An arginine on one of the target's helices sat in the middle of the binding site, where it met two acidic side chains and an aromatic ring from the starting binder. The target was a helix-turn-helix domain-containing protein from Azospirillum, and the binder was a helical miniprotein of 66 residues. All structures were computed, as was every verdict on whether a substitution strengthened, weakened or maintained binding; nothing was measured.

Target sequence: MGSQDPTSVDELGSRISLVVGLYKTKTQAARSAGTTLEMLNRYIRGEHKLPLEKATGLCEPVGVSMNWLAWGIGPMLLSDCTPAAPSALDRMDEALLANLVEGVDVFLAAEDLQLPPRHKARVTVLFYRLLERRRARLQTEGSDIPPELRIGGHPVDISADPDLSDIVRLAE

Starting binder: SRAEIRQRAIEAKAKYAKYQIEEGGYTPEYIFQNLSSDFEDYLRDNLDFTADQADKIIIFALVEAL

Computed backbone of the complex, before any changes:
Amino acid sequence: MGSQDPTSVDELGSRISLVVGLYKTKTQAARSAGTTLEMLNRYIRGEHKLPLEKATGLCEPVGVSMNWLAWGIGPMLLSDCTPAAPSALDRMDEALLANLVEGVDVFLAAEDLQLPPRHKARVTVLFYRLLERRRARLQTEGSDIPPELRIGGHPVDISADPDLSDIVRLAE
Amino acid sequence: SRAEIRQRAIEAKAKYAKYQIEEGGYTPEYIFQNLSSDFEDYLRDNLDFTADQADKIIIFALVEAL
């Protein structure tokens, strides 16, 4: 089989079946989900989309991740998940953000462009995440980190990267 | 060419993102930050992108949706 969409009903039905397998009986799984055995079988076969309420009832007693059930993201069992830092507790690199904000403003001024405030905010956040990922890959490879990706470095030079330049122009 | 790469990214990203946004309610920032290895591998293995190119292509498609 080629690559499958993890959110397809066939793939969801397969993951539901795996969760059901953690119960002593299929009847207990149906009861826990707040549904009948007949309907549970229909969810497994992909004939109906499993409602969120029933998915919660199915997953919670056996410690299954809702993200895994819904999307195939991460480990199946919560006990196998690395404790996630909440997104609100992820620390931003203030120096990288400052270099990026300055770089965006310099580029917009140089190009005589104005972005809607919401678009500018979206682009800035997306570029920050891209630069974080780029820095992480360079660190993993043991490569030198460019100055714009360091604390106390240089403003990000958006004009030097045609792809980033094009993205900013698209956001106008 | 850059234009060809951008177009392939829009097509691939549109299929994946549309389903994730419409069915899952994910924000563009969440999709970018939480791309599965399968999606990145798809772009790299099937469309000959580097990881950095794949990131830029995904961001381009997300900004196009603004």

That arginine, R133, belonged to a basic stretch of the target with R122, R129, R134 and R137. Beside it lay a hydrophobic patch formed by L126, F127, L130, I167, L170 and A171. The binder faced this surface with its second and third helices. Each step below added substitutions to the best design so far.

## Step 1: N34D + F60Y

Binder N34, in helix 2, had no steady contact with the target, while F60, in helix 3, rested against target I167 and L170. The pair was predicted to be neutral, and the starting design was kept. D34 found no partner, and Y60 touched the same two residues, probably because tyrosine preserves the aromatic ring that covered them.

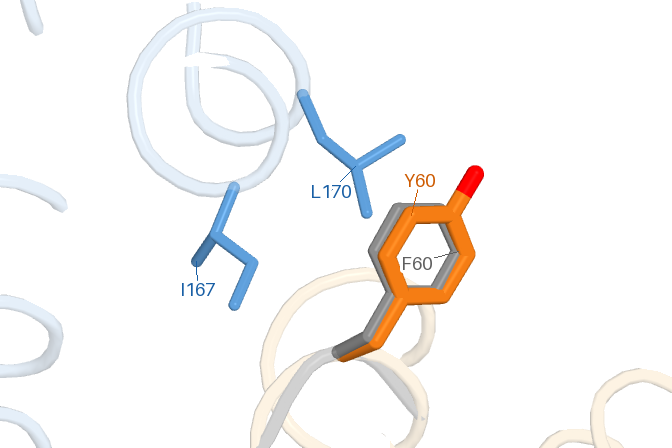
F60Y beside target I167 and L170, with the old side chain in gray, the new one in orange and target residues in blue. In every panel, a dashed line is a polar contact in that particular model; the discussion ignores those that don't recur across predictions.

## Step 2: R8K + A51F

Binder R8, in helix 1, made no lasting target contact, and A51, in helix 3, lay against target R137. These substitutions were predicted to be strongly deleterious and were dropped. The variant could not be placed on the target with confidence, so its contacts were unknown. One plausible cause was a bulky ring where only a methyl group had been.

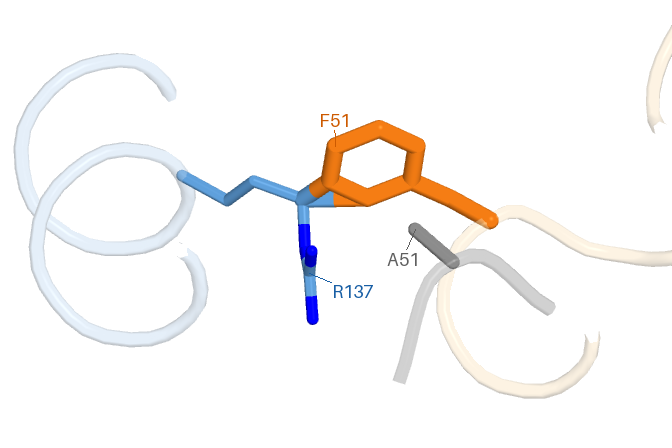
A51F next to target R137.

## Step 3: R6K + A51F

The alanine touching target R137 again became phenylalanine, now alongside a change at binder R6, a helix 1 residue without a steady partner. This too was predicted to impair binding severely, and no reliable complex emerged. Two losses sharing A51F cast suspicion on the ring, although it was not tested alone.

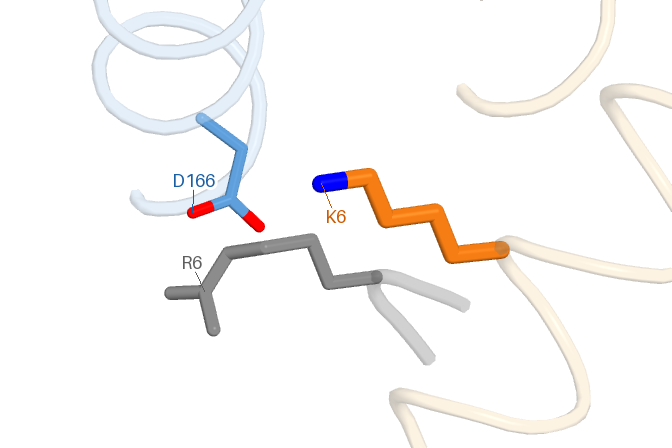
R6K shown with target D166.

## Step 4: E29D + I59L

Binder E29, in helix 2, touched target V125. I59, in helix 3, sat at the center of the hydrophobic patch, against L126, F127, L130 and I167. Both substitutions were conservative, yet together they were predicted to be highly damaging, leaving the binding mode uncertain. Aspartate is shorter than glutamate, and leucine branches at a different carbon from isoleucine, so either could have spoiled a close fit.

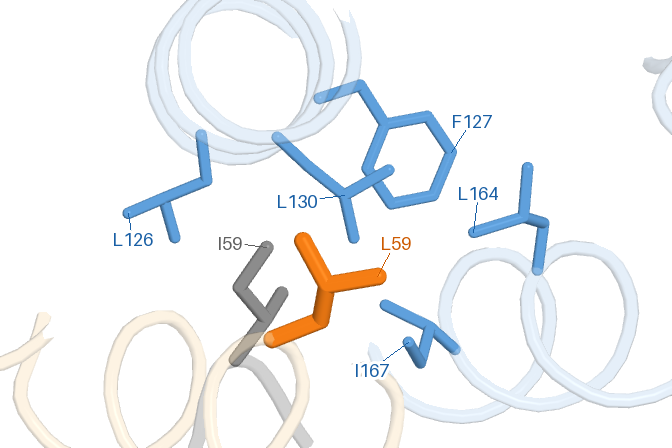
I59L overlaid on the earlier pose, among target L126, F127, L130 and I167.

## Step 5: A51F + F60Y + L66M

Binder A51 contacted target R137, F60 covered I167 and L170, and the terminal L66 leaned on H119 and R122. The combination was predicted to be very harmful and gave no dependable structure of the complex. Since F60Y had appeared in a neutral variant, A51F was again the likelier cause, with the part played by L66M unresolved.

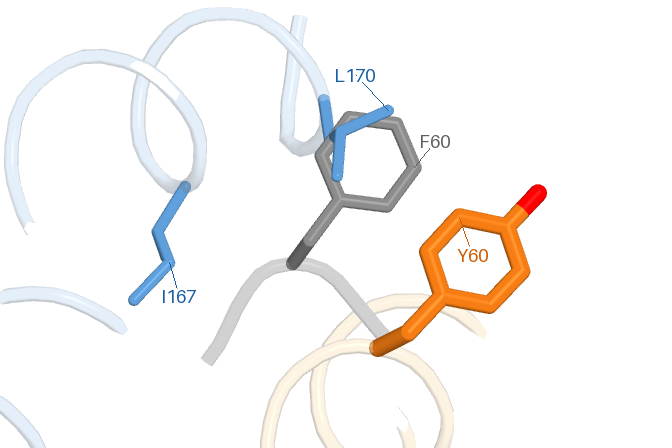
F60Y with target I167 and L170.

## Step 6: F32W + L66F

In helix 2, binder F32 lay against target R129, L130 and R133, while L66 met H119 and R122. Enlarging both was predicted to impair binding greatly. No trustworthy contacts could be read, but the larger rings may have needed more room than this face of the target helix offered.

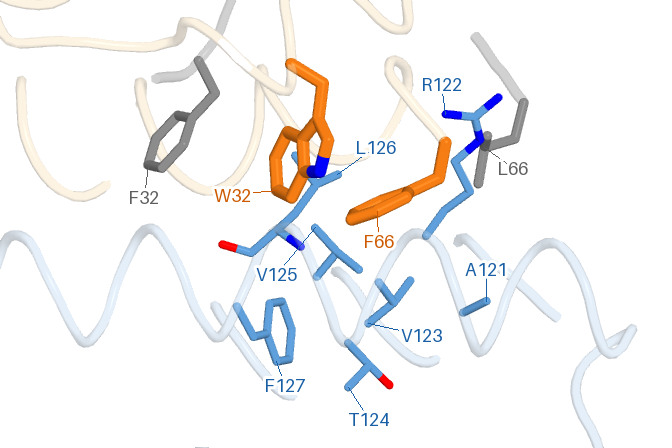
F32W and L66F overlaid on the earlier pose, near target R122, V123, V125 and L126.

## Step 7: Y19W + E23D + V63S

Binder Y19 and E23, both in helix 1, lacked steady target contacts, whereas V63, in helix 3, nestled among target I167, L170 and A171. The three changes were predicted to be severely deleterious, and the binder had no clear placement. V63S was the natural suspect, because a small polar serine is a poor substitute for valine among nonpolar neighbors.

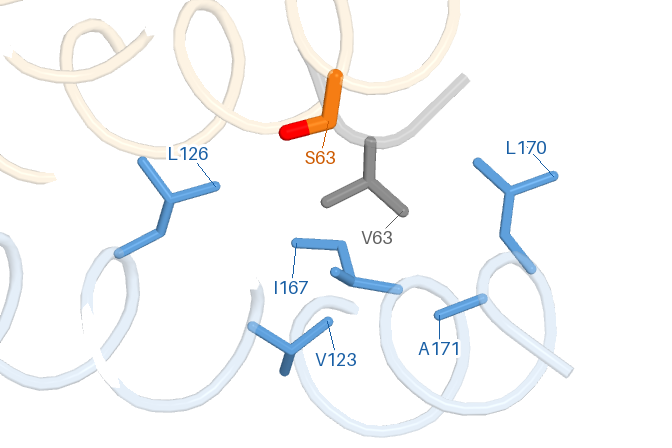
V63S overlaid on the earlier pose, beside target I167, L170 and A171.

## Step 8: Q33V + I59L

Binder Q33, in helix 2, ran alongside target R129, and I59 occupied the hydrophobic patch. Replacing them was predicted to be very damaging, with no convincing bound arrangement. A second loss involving I59L suggested that the patch was sensitive to side-chain shape. Valine at 33 could also have contributed, being short, nonpolar and less favorable in a helix.

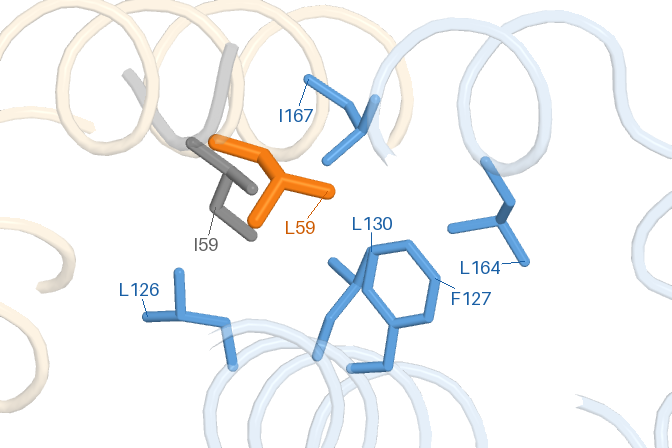
I59L with target L126, F127, L130, L164 and I167.

## Step 9: Y26E + A51L + F60V

From a binder loop, Y26 touched target W71 and formed a hydrogen bond with it. A51 met target R137, and F60 met I167 and L170. This set was predicted to be strongly harmful, and the complex was poorly defined. Removing two aromatic contacts and adding bulk at position 51 were all possible causes.

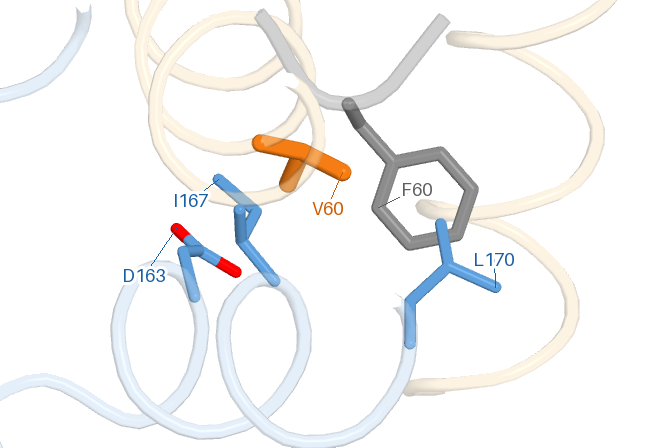
F60V overlaid on the earlier pose, near target D163, I167 and L170.

## Step 10: E40D + L62Y

Binder E40, in helix 2, formed a salt bridge with target R133, and L62, in helix 3, touched L126. The two substitutions were predicted to impair binding sharply, so the starting design still stood. The variant's position was unreliable, but a shorter acid might have fallen short of the arginine, or tyrosine might have crowded L126.

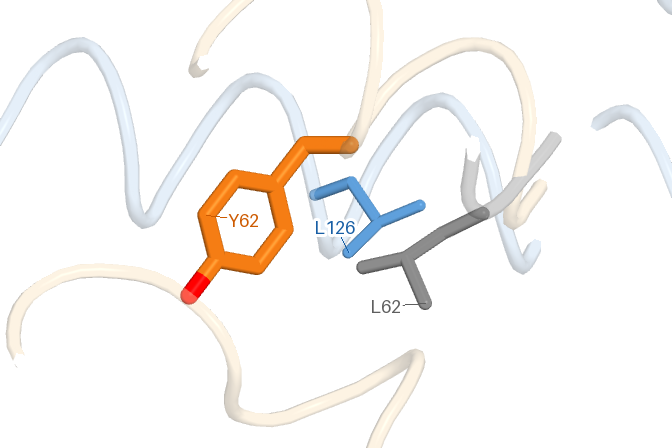
L62Y overlaid on the earlier pose, beside target L126.

## Step 11: R8K + Q20E

Neither R8 nor Q20, both in binder helix 1, had a steady contact with the target. The pair was predicted to be highly beneficial, and this variant became the best design so far. The binder shifted on the target, and its Q33 gained a hydrogen bond to R133.

K8 and E20 themselves still had no partners, so their contacts did not explain the gain. An added negative charge might have suited the arginine-rich site from a distance. The presence of R8K here also made A51F the more likely culprit in step 2.

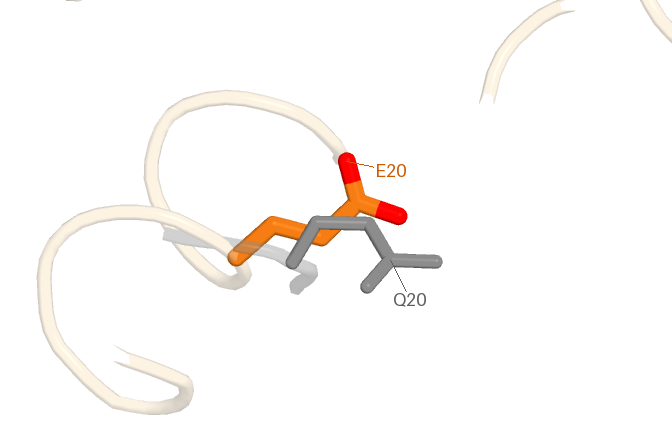
Q20E with the old binder overlaid on the new pose and no target residue close enough to draw.

## Step 12: A51F + E64K + L66M

In the updated binder, A51 still met target R137, E64 in helix 3 only grazed L170, and L66 touched H119 and R122. Changing all three was predicted to be severely damaging, and no credible complex was obtained. A51F had again accompanied a large loss, though turning an acid into a lysine may also have been unfavorable near so basic a site.

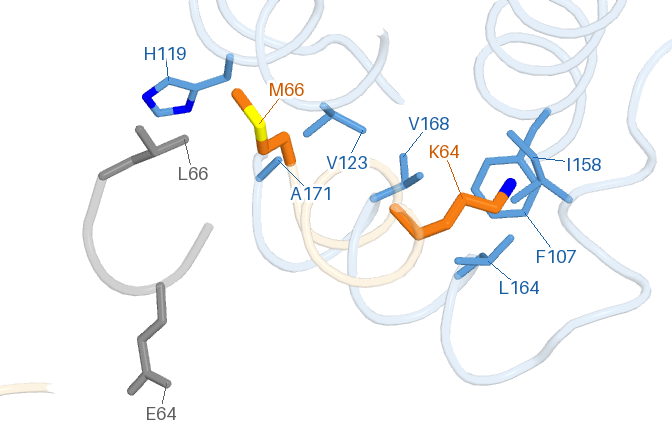
E64K and L66M overlaid on the earlier pose, with target H119, V123, V168 and A171.

## Step 13: E23N + Q33N + D52E

Binder E23 had no regular partner, and Q33 contacted target R129 and R133. D52, in helix 3, formed salt bridges with R134 and R137 while lying near the like-charged target D161. The substitutions were predicted to be highly deleterious, leaving the new contacts undetermined. Shortening residue 33 or lengthening residue 52 could have moved a polar group out of register with its arginines.

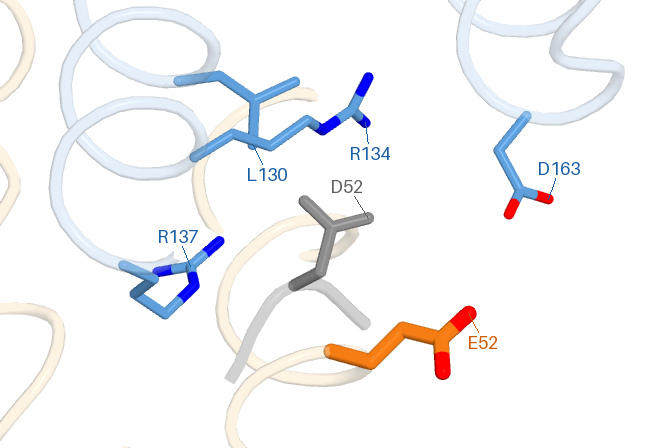
D52E overlaid on the earlier pose, among target L130, R134, R137 and D163.

## Step 14: R6I + Q33D + L66M

In the best design so far, binder R6 formed a salt bridge with target D163. Q33 lay against R129 and hydrogen-bonded to R133, and L66 touched H119 and R122. This combination was predicted to improve binding, and all three substitutions were carried forward.

D33 stayed against R129 and now formed salt bridges with both R129 and R133. M66 kept the leucine's partners, while I6 gave up the link to D163. Elsewhere, binder K56 gained a contact with target L164, F60 lost one with D166, and L62 lost one with L126. Placing a carboxylate between two arginines was the most evident explanation, although the three changes were not separated.

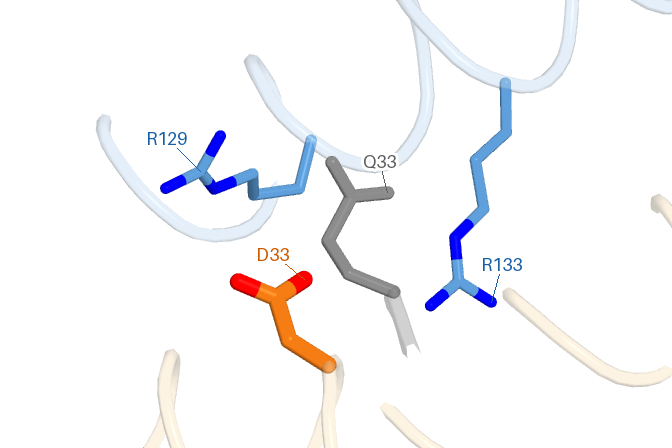
Q33D with target R129 and R133.

## Step 15: E40Q + D52M + I59M

Binder E40 now only brushed target R133, but D52 still paired with R134 and R137, and I59 still filled the hydrophobic patch. The changes were predicted to be very harmful, with no well-defined binding mode. Losing two acids probably weakened the attraction to the arginines, and a flexible, unbranched methionine may have fitted less snugly than isoleucine.

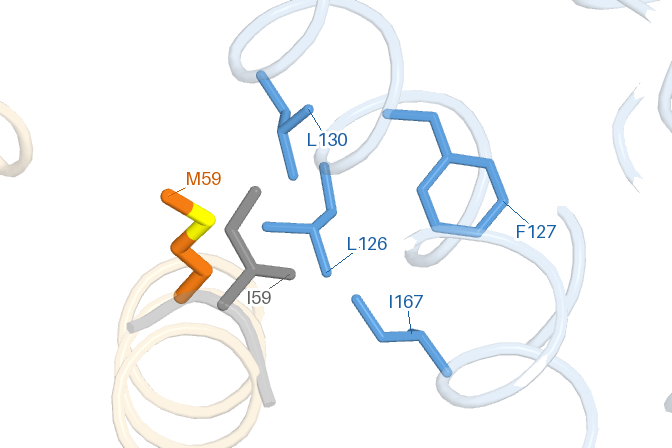
I59M among target L126, F127, L130 and I167.

## Step 16: E29D + F32Y + D33V

All three positions lay in binder helix 2. E29 paired with target R122 and touched V125, F32 contacted L126, R129 and R133 and made a backbone hydrogen bond to R133, and D33 bridged R129 and R133. Together the substitutions were predicted to impair binding heavily, and the binder could not be positioned reliably. Valine cannot form salt bridges, which offered one explanation, but the shorter acid or the added hydroxyl could also have mattered.

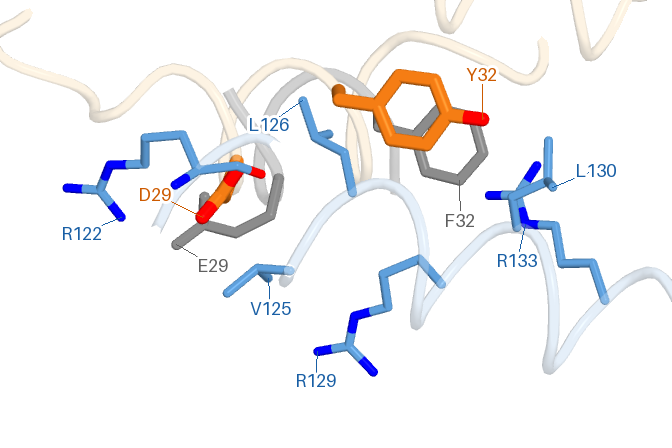
F32Y and E29D overlaid on the earlier pose, along target R122, V125, L126, R129 and R133.

## Step 17: Y16F + P28E + D33E

Binder Y16, in helix 1, had no steady target contact. P28, at the start of helix 2, rested on target R122 and L126, and D33 paired with R129 and R133. The set was predicted to be strongly damaging and yielded no dependable pose. Extra negative charge was evidently not sufficient. Glutamate at 28 may have been ill-suited beside L126, and at 33 it may have been too long.

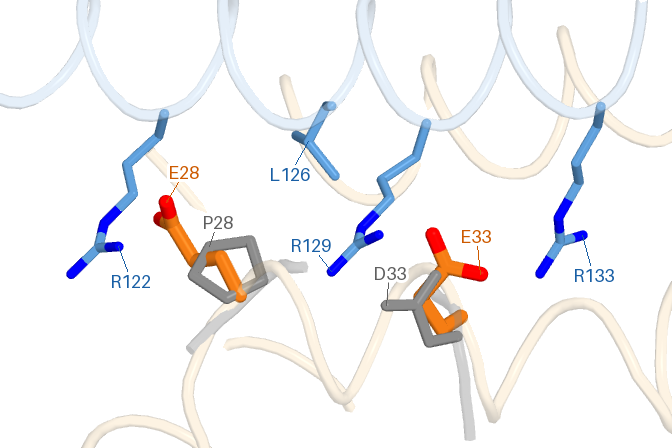
D33E and P28E overlaid on the earlier pose, with target R122, L126, R129 and R133.

## Step 18: K13F + D33Q + E40H

Binder K13, in helix 1, lacked a steady partner, D33 held its two salt bridges, and E40 made only glancing contact with target R133. This variant was predicted to be deleterious, though less so than those in the preceding three steps, and was not kept.

Q33 touched R129 and hydrogen-bonded to R133, but both salt bridges were gone. F13 found no partner, and H40 merely skimmed R133. As the binder shifted, its K56 lost contact with target L130 and L164, while F60 regained D166 and L62 regained L126. The result supported a role for aspartate at 33 without isolating it.

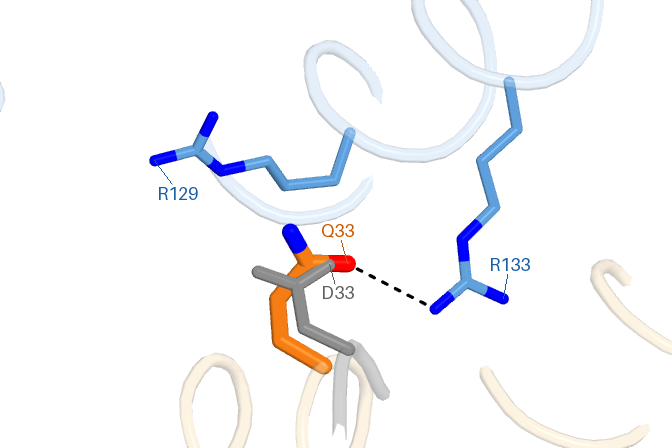
D33Q beside target R129 and R133.

## Step 19: Y16F + D52G + V63A

Binder Y16 had no consistent target contact, D52 engaged target R134 and R137, and V63 sat against I167, L170 and A171. These substitutions were predicted to be severely harmful, leaving the bound structure unresolved. Glycine removes a charge and tends to loosen a helix, while alanine covers less hydrophobic surface than valine, so either might have undermined helix 3.

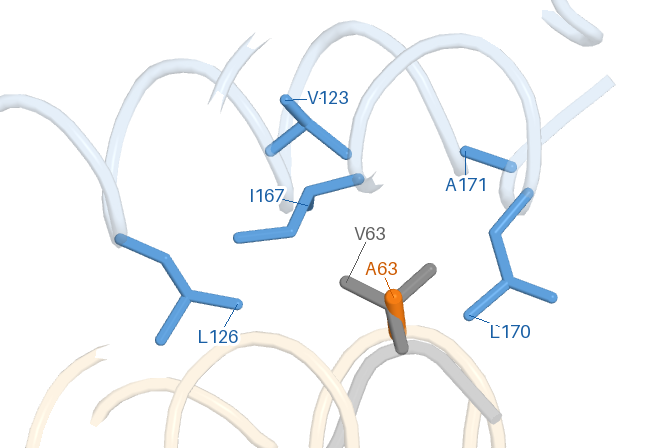
V63A overlaid on the earlier pose, near target I167, L170 and A171.

## The final design and what the target favored

The best design overall came from step 14 and carried R6I + R8K + Q20E + Q33D + L66M. It was predicted to bind far better than the starting design, with a confidently modelled interface.

Final binder: SRAEIIQKAIEAKAKYAKYEIEEGGYTPEYIFDNLSSDFEDYLRDNLDFTADQADKIIIFALVEAM

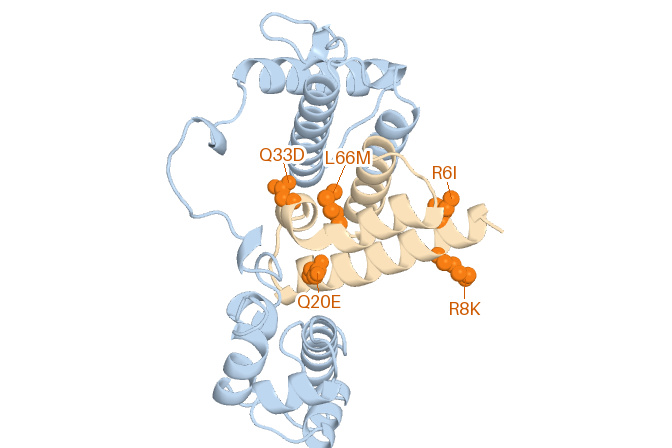
The whole final complex, with the target in pale blue, the binder in pale orange and side chains that differ from the start as orange spheres.

The predictions favored a binder that met the target's arginines with well-placed acids: E29 for R122, D33 for R129 and R133, D52 for R134 and R137, and D55 for R133 and R137. Binder K56 supplied the opposite charge for target D161 and D163. Away from the contacts, K8 and E20 were favored as a pair, for reasons that remained unclear.

The preferred nonpolar contacts came from binder I59 and V63, both beta-branched, on the hydrophobic patch, and from F32 along target L126, R129 and R133. Position 60 accepted phenylalanine or tyrosine, while P28, a small A51 and leucine or methionine at 66 lined the edges.

The predictions argued against bulk at 51, larger rings at 32, leucine or methionine at 59, smaller side chains at 63, and removing or resizing the acids at 29, 33 and 52. Because substitutions always came in groups, each of these warnings was an inference, best supported where losses recurred, as with A51F.